The target is a two-component response regulator of the FixJ family from Novosphingobium, with a receiver (REC) domain and a DNA-binding helix-turn-helix (HTH) domain. Proteins of this family are bacterial signaling switches, typically controlled by phosphorylation of the receiver domain. The binder is a 67-residue minibinder.

The site centers on a target helix running from V86 to R94. Beside it lie the loop N83 to S85, the loop residues A97 and L98, and the strand S99 to G102. The surface is largely greasy (V86, I89, V90, M93), with charges at D87 and R94 and some backbone open to hydrogen bonds.

Every structure and every change in binding reported here comes from a structure prediction model, and nothing has been measured in the lab.

Target sequence: MVKKAQLHLVETDARSRAQLARLAYNAGFHCEIYEDVQELLSNVPAGGIVLLHDRGPRSTLPELIHQLALSGHWCPFIGFCDNPSVDLIVQAMRGGALSFIGTPTEARGLTDAVASIAVEAERRREVLQRAVEAYRNLMRLTERERQVLDGIVSGESSKTIARDLEISPRTVEIHRSKLLGKLGARNAADAVRLKVEAAAYTALAA

Starting design: MESSGELTSRFVRALQRLYRKHPRVFDKAPKLSSPEDVEEFLEAIDEFREDYEEILELILEINRRRR

Predicted complex (target, then binder):
Amino acid sequence: MVKKAQLHLVETDARSRAQLARLAYNAGFHCEIYEDVQELLSNVPAGGIVLLHDRGPRSTLPELIHQLALSGHWCPFIGFCDNPSVDLIVQAMRGGALSFIGTPTEARGLTDAVASIAVEAERRREVLQRAVEAYRNLMRLTERERQVLDGIVSGESSKTIARDLEISPRTVEIHRSKLLGKLGARNAADAVRLKVEAAAYTALAA
Amino acid sequence: MESSGELTSRFVRALQRLYRKHPRVFDKAPKLSSPEDVEEFLEAIDEFREDYEEILELILEINRRRR
């Protein structure tokens, strides 16, 4: 017997929320409900798939997914709304949503959308979760620490970095020590690995 | 006749395939709501034209139904 994914439904309209939760139960899913994005952000799920009501001319999913990444969290998202425009769907998926559902839909439509991304989401979960954790830590670096890290990634010596940034080599070593601490990296090679790991998320977000 | 939900589902699946093959395809055409936007999109995907025929038809049909 195939295990059904756990769903996390985010919908502010109580009637629509009840209707969609009922649909999910009828399709055989376990469904946890959230009244809004703030409740989701306060209770970020460790697993499952988030169904989020996304509407208007501008998708809200890109900013939400990025906000989660800044806090070190990754969740697979499926957006939904009534009669979505091409622009809305494209914006949401460019921003990292894995699928999009036009409502109203039947249980089969929900099941198909979830099935289309469930294997990929599960296979990718560990990698993407580590990528966003690395991304969060990179975003905590100061501009100087980032510049020093970029030099390290490029294979430059502390003296070359110091010349390029117009600071002393001693100042470069201070920044190097601080950035290693912030990244949880033991050495430059570990910091390079963490930057490369974060790129898995950065490439998806781009 | 295909329902609006079925049309959306086909479009999303086609987009998923396109993004897997060509992840940067929409960098040059982020909007698809005007004839100019569609023309820019077509130029951006010209090198992938066998991959986008269904997507173009779906874009045109979705936009037609929203008028």

In the starting design, helix 1 of the binder supplies most of the contacts. F11 packs against V86, I89 and V90 of the target, V12 against M93, S99 and F100, and L15 against M93, while Q16 hydrogen-bonds to the backbone of L98. Loop residues F26, L32 and S33 cover V90, R94, V86 and D87. From helix 3, I59 and I62 rest on V86, and R66 reaches the loop at N83 to S85.

## Trial 1: I62S

The swap replaces a greasy side chain in helix 3 of the binder with a small polar one. I62 packs against V86 of the target. With I62S, the binder should bind the target about as avidly as the starting design, so the swap is not carried forward. S62 still touches V86, P30 gains a backbone hydrogen bond to R94, and L32 now reaches V90. The likely reading is that this position needs little bulk.

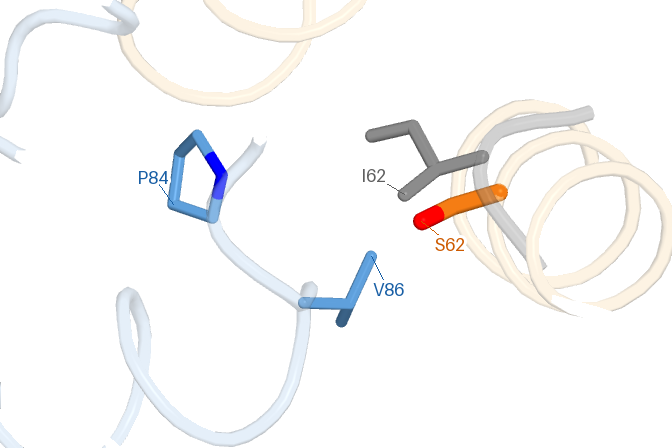
Close-up of I62S, with the old side chain in gray, the new one in orange and target residues P84 and V86 in blue. These views use one predicted model apiece and draw its polar contacts as dashes; only those that persist from model to model count as bonds in the text.

## Trial 2: T8L

T8 sits in helix 1 of the binder and packs against P84 and G102 of the target. The swap makes it larger and fully greasy. Once T8L is introduced, the binder is predicted to become neither a tighter nor a weaker binder, and the working design stays as it was. L8 keeps P84 but gives up G102. Elsewhere R66 gains a hydrogen bond to N83, while F11 loses its contact with V90. These small gains and losses may simply offset one another.

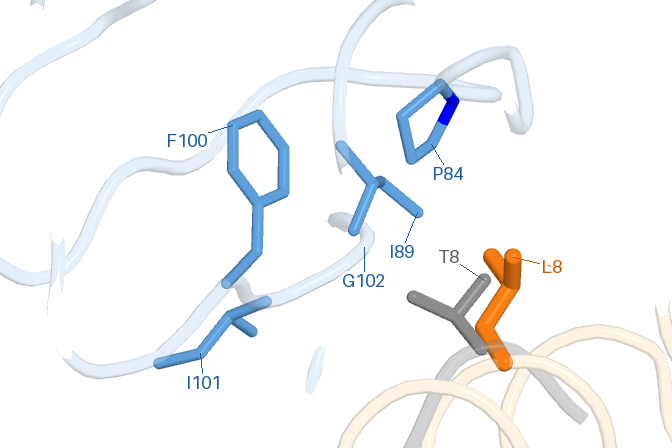
Close-up of T8L, with target residues P84, I89, F100, I101 and G102 drawn.

## Trial 3: F26L

F26, in the loop after helix 1 of the binder, packs against V90 and R94 of the target. The swap exchanges an aromatic ring for a smaller aliphatic side chain. Introducing F26L is predicted to raise binding to the target, and L26 is carried forward. The new residue touches the same two target residues, so the list of contacts does not explain the gain. A smaller greasy side chain may fit this spot better.

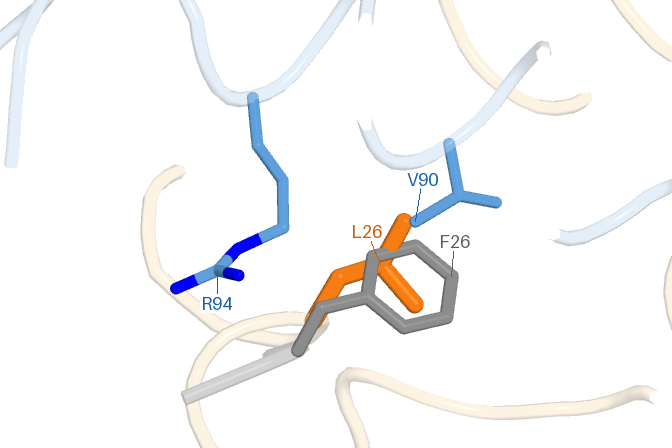
Close-up of F26L, with target residues V90 and R94 drawn.

## Trial 4: I62Y

This trial returns to I62, which still packs against V86 of the target, and puts a large aromatic residue with a polar hydroxyl there. The predicted status of I62Y is affinity diminished versus the working design, and the swap is dropped. Y62 gains contacts of its own, touching P84, S85 and V86 and hydrogen-bonding to the backbone of P84. V12, S33 and R66 also pick up contacts, but S4 loses its hydrogen bond to N83, T8 loses P84 and F11 loses V90. The added bulk probably disturbs neighbors that matter more than the new contacts.

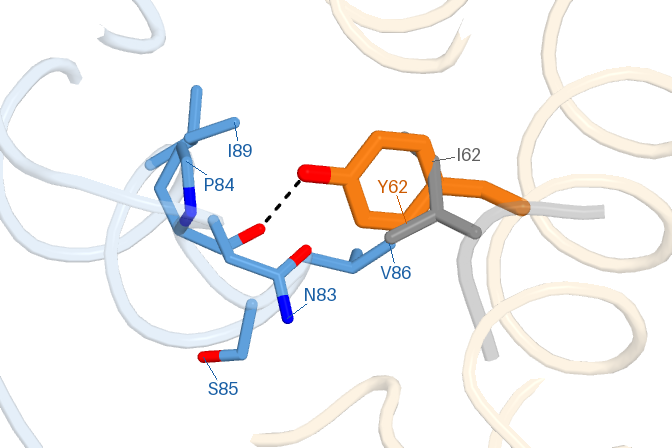
Close-up of I62Y, with target residues N83, P84, S85, V86 and I89 drawn.

## Trial 5: Y19R, V25I, K31R

Three swaps enter together. Y19, in helix 1 of the binder, packs against M93 of the target. V25, in the loop, has no steady contact with the target, and K31, also in the loop, only grazes D87. The combination is predicted to be favorable for binding, and all three swaps are carried forward. The side chain of R19 now hydrogen-bonds to the backbone of M93 and A97. I25 still has no steady contact and R31 still only grazes D87. L26 adds M93 and L32 adds V90, while S33 loses its hydrogen bond to D87. The new hydrogen bonds at R19 may contribute, but the trial cannot say which swap earns the gain.

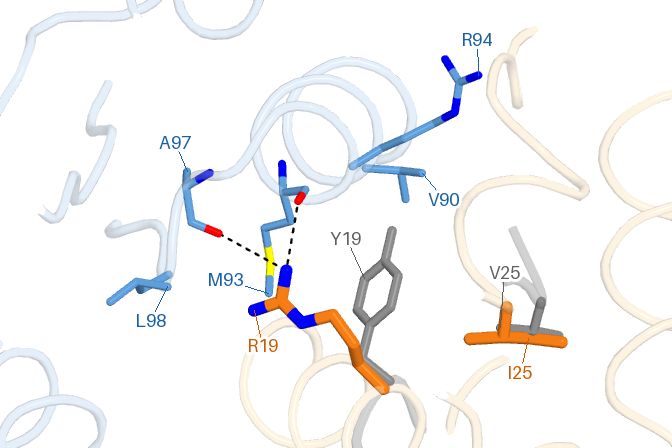
Close-up of Y19R and V25I, with target residues V90, M93, R94, A97 and L98 drawn.

## Trial 6: F11Q, Q16N, L32I

Three contact residues of the binder change at once. F11 packs against V86, I89 and V90 of the target, Q16 hydrogen-bonds to the backbone of L98, and L32 packs against V86 and V90 while its backbone hydrogen-bonds to D87. Bearing these substitutions, the binder is predicted to bind the target much less strongly, and none is kept. The model no longer places the binder reliably on the site, so there are no new contacts to interpret. Putting a polar side chain at F11, against three greasy target residues, is a plausible cause, but the swaps are not separated here.

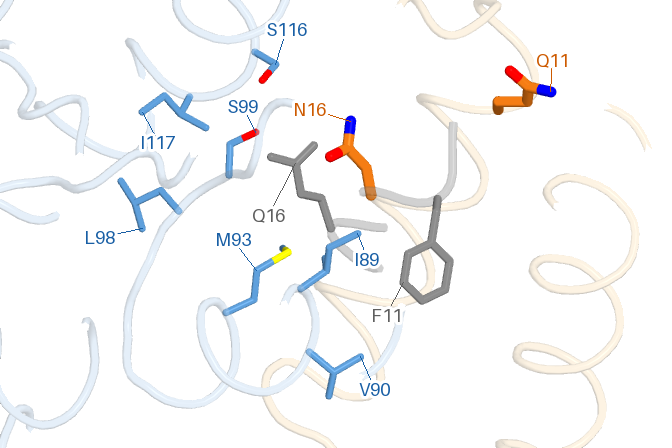
Close-up of F11Q and Q16N, with the variant laid onto the earlier design's pose and target residues I89, V90, M93, L98, S99, S116 and I117 drawn.

## Trial 7: R19W

R19 of the binder hydrogen-bonds to the backbone of M93 and A97 of the target. The swap replaces its charge with a large aromatic ring system. The binder with R19W should bind the target less avidly than the working design, which keeps R19. W19 packs against M93 and R94, and S33 regains a hydrogen bond to D87, but L26 loses M93 and L32 loses V90. The new greasy contact probably does not make up for the lost hydrogen bonds.

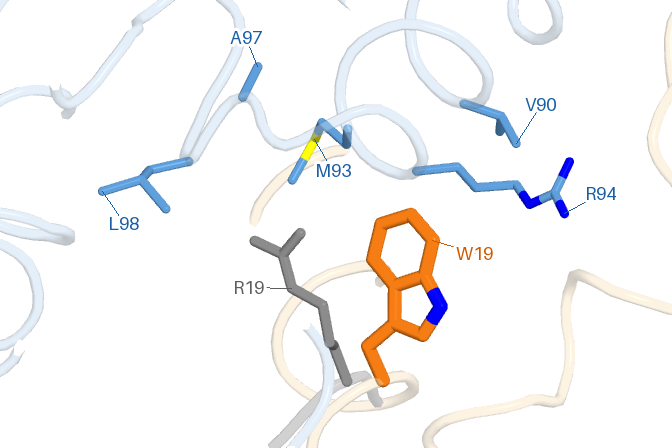
Close-up of R19W, with target residues V90, M93, R94, A97 and L98 drawn.

## Trial 8: S4N

S4 lies near the start of helix 1 of the binder and hydrogen-bonds to N83 of the target. The swap installs a somewhat larger polar side chain. Once S4N is introduced, the binder is predicted to become a tighter binder, and N4 is carried forward. Yet N4 only brushes N83, and both T8 and R66 lose their contacts with P84. The contacts therefore do not explain the improvement.

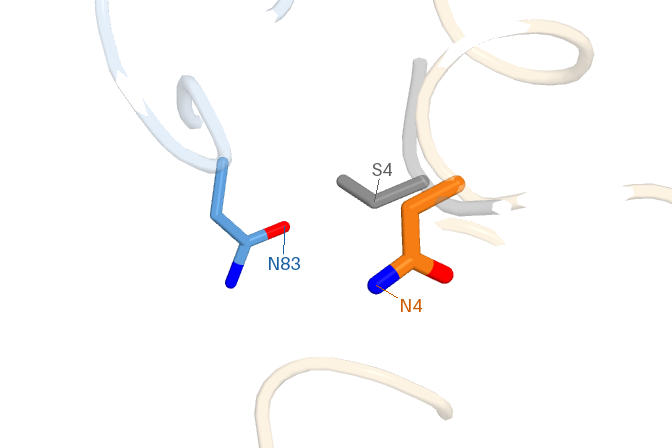
Close-up of S4N, with target residue N83 drawn.

## Trial 9: F11A

This trial changes F11 of the binder alone, cutting the aromatic ring that packs against V86, I89 and V90 of the target down to a methyl group. Introducing F11A is predicted to lower binding to the target by a large margin, and F11 stays. A11 has no steady contact with the target. V12 picks up I89 but loses M93, L15 picks up V90, Q16 hydrogen-bonds to S116, and L32 loses V90. Neighbors shift, but they probably cannot replace the greasy surface the ring provides.

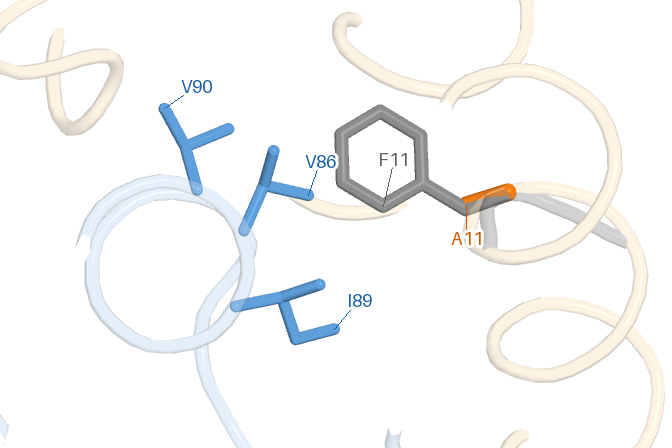
Close-up of F11A, with target residues V86, I89 and V90 drawn.

## Trial 10: L60D

L60 is in helix 3 of the binder and has no steady contact with the target. The swap turns a greasy side chain into a negatively charged one. The predicted status of L60D is affinity diminished versus the working design, so L60 is retained. D60 also makes no steady contact, and the one gain is R66 packing against P84. The contacts do not account for the loss. The charge may instead disturb packing within the binder.

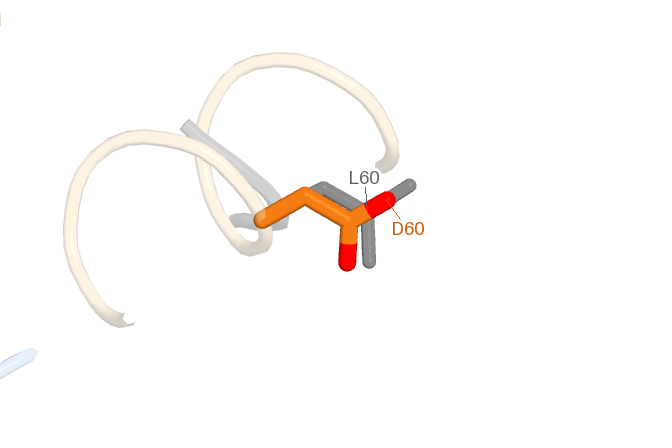
Close-up of L60D, where no target residue is close enough to be drawn.

## Trial 11: E57R

E57, also in helix 3 of the binder, has no steady contact with the target. The swap reverses its charge. E57R is predicted to be unfavorable for binding, and the working design keeps E57. R57 makes no steady contact either, and no other contact changes, so the interface offers no explanation.

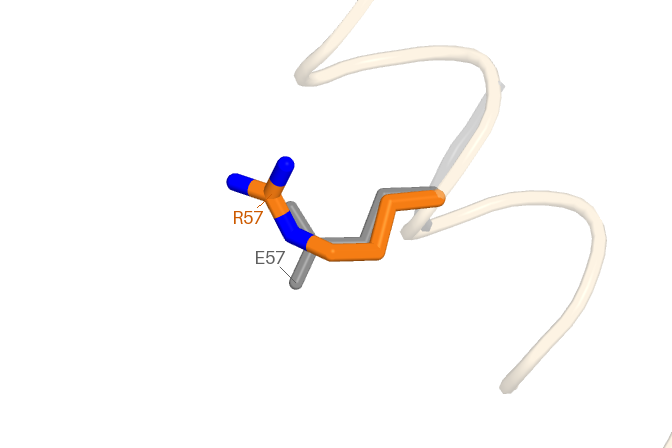
Close-up of E57R, where no target residue is close enough to be drawn.

## Trial 12: R19W

The swap from trial 7 is repeated on the working design, which now carries N4. Here R19 of the binder hydrogen-bonds to the backbone of M93, A97 and L98 of the target, although it sits near the like-charged R124. Bearing R19W, the binder is predicted to bind the target much less strongly, and R19 stays again. W19 packs against M93 and R94, and S33 gains a hydrogen bond to D87. In exchange, F11 and L32 both lose V90, and L26 loses M93. As before, the aromatic contact probably does not repay the lost hydrogen bonds, even with the like charge removed.

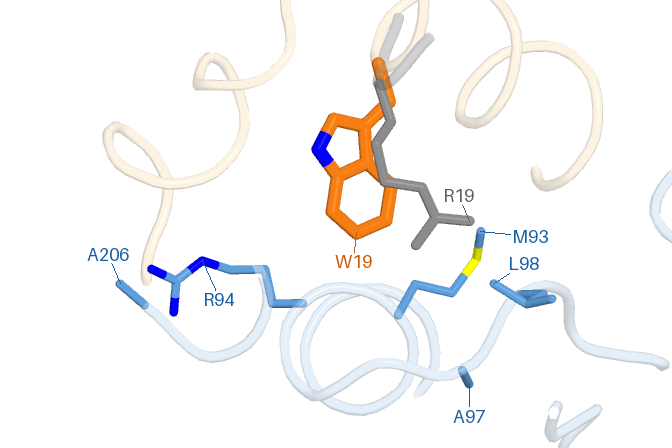
Close-up of R19W in the design carrying N4, with target residues M93, R94, A97, L98 and A206 drawn.

## Trial 13: R13A

R13 is in helix 1 of the binder and has no steady contact with the target. The swap removes its long, positively charged side chain. The binder with R13A should bind the target less avidly than the working design, so R13 is kept. A13 makes no steady contact and nothing else at the interface changes, which leaves the loss unexplained by contacts.

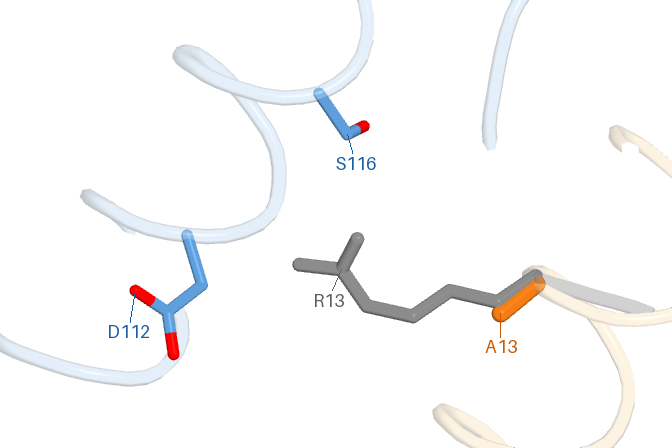
Close-up of R13A, with target residues D112 and S116 drawn.

## Trial 14: S33K

S33, in the loop before helix 2 of the binder, only grazes D87 of the target. The swap introduces a long, positively charged side chain. Once S33K is introduced, the binder is predicted to become a tighter binder, and K33 is carried forward. K33 still only grazes D87, while nearby R31 now packs against Q91. A positive charge close to the negative D87 is a likely source of the gain.

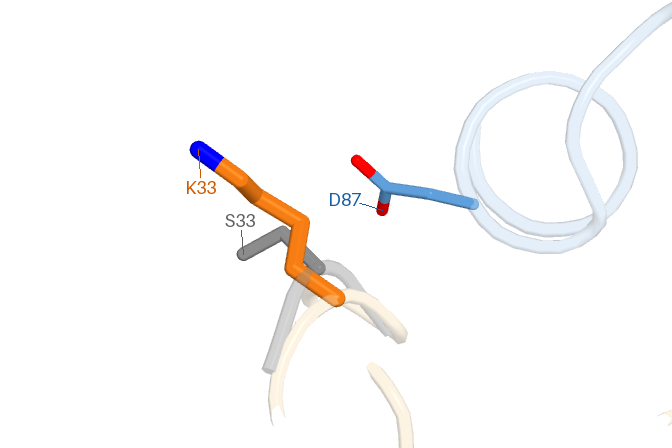
Close-up of S33K, with target residue D87 drawn.

## Trial 15: N4Q, F11L, R24G

Three binder residues change together. N4 brushes N83 of the target, F11 packs against V86, I89 and V90, and R24, in the loop, grazes A203. Introducing all three is predicted to lower binding to the target by a large margin, and none is kept. Q4 now hydrogen-bonds to N83, Q16 hydrogen-bonds to S116, and G24 grazes A206. L11, however, touches only V86. The smaller side chain at position 11 may account for much of the loss, though the other two swaps are not ruled out.

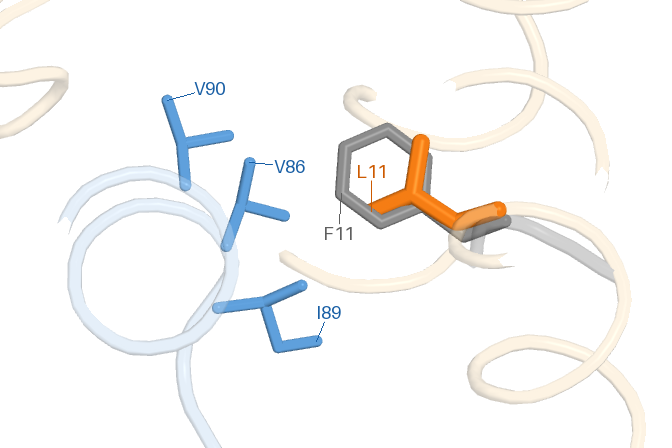
Close-up of F11L, with target residues V86, I89 and V90 drawn.

## The overall best design

The best design is the one reached in trial 14. It carries S4N, Y19R, V25I, F26L, K31R and S33K, and is predicted to bind far more strongly than the starting design. In its modelled complex, R31 forms a salt bridge with D87 of the target, and Q16 hydrogen-bonds to S99 as well as to the backbone of L98.

Final design: MESNGELTSRFVRALQRLRRKHPRILDKAPRLKSPEDVEEFLEAIDEFREDYEEILELILEINRRRR

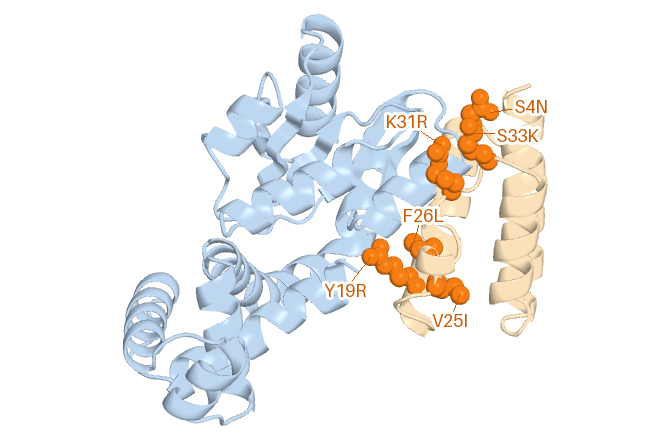
The whole final complex, with the target in pale blue, the binder in pale orange and the side chains that differ from the start as orange spheres.

## What this target wants from a binder

The predictions favor a large aromatic side chain at position 11, set against V86, I89 and V90 of the target. Alanine alone is predicted to be very costly there, and glutamine and leucine each appear in combinations that fare just as badly. Around it, V12, L15 and I59 add greasy contacts, though none of them is tested.

Position 19 favors arginine over tryptophan in both comparisons, in keeping with its hydrogen bonds to the target's backbone. Its advantage over the original tyrosine is less certain, because Y19R arrives with two other swaps. Q16 also bonds to backbone, but is changed only in a combination.

Near V90 and R94, leucine at position 26 is favored over phenylalanine. Near D87, lysine at position 33 is favored over serine, and positive charge suits that acidic spot. At position 4, asparagine is favored over serine for reasons the contacts do not show.

Position 62 tolerates serine but not tyrosine, so extra bulk there is best avoided. Position 8 accepts threonine or leucine equally. Finally, a residue that does not touch the target is not necessarily free to change: R13A, E57R and L60D are all predicted to weaken binding.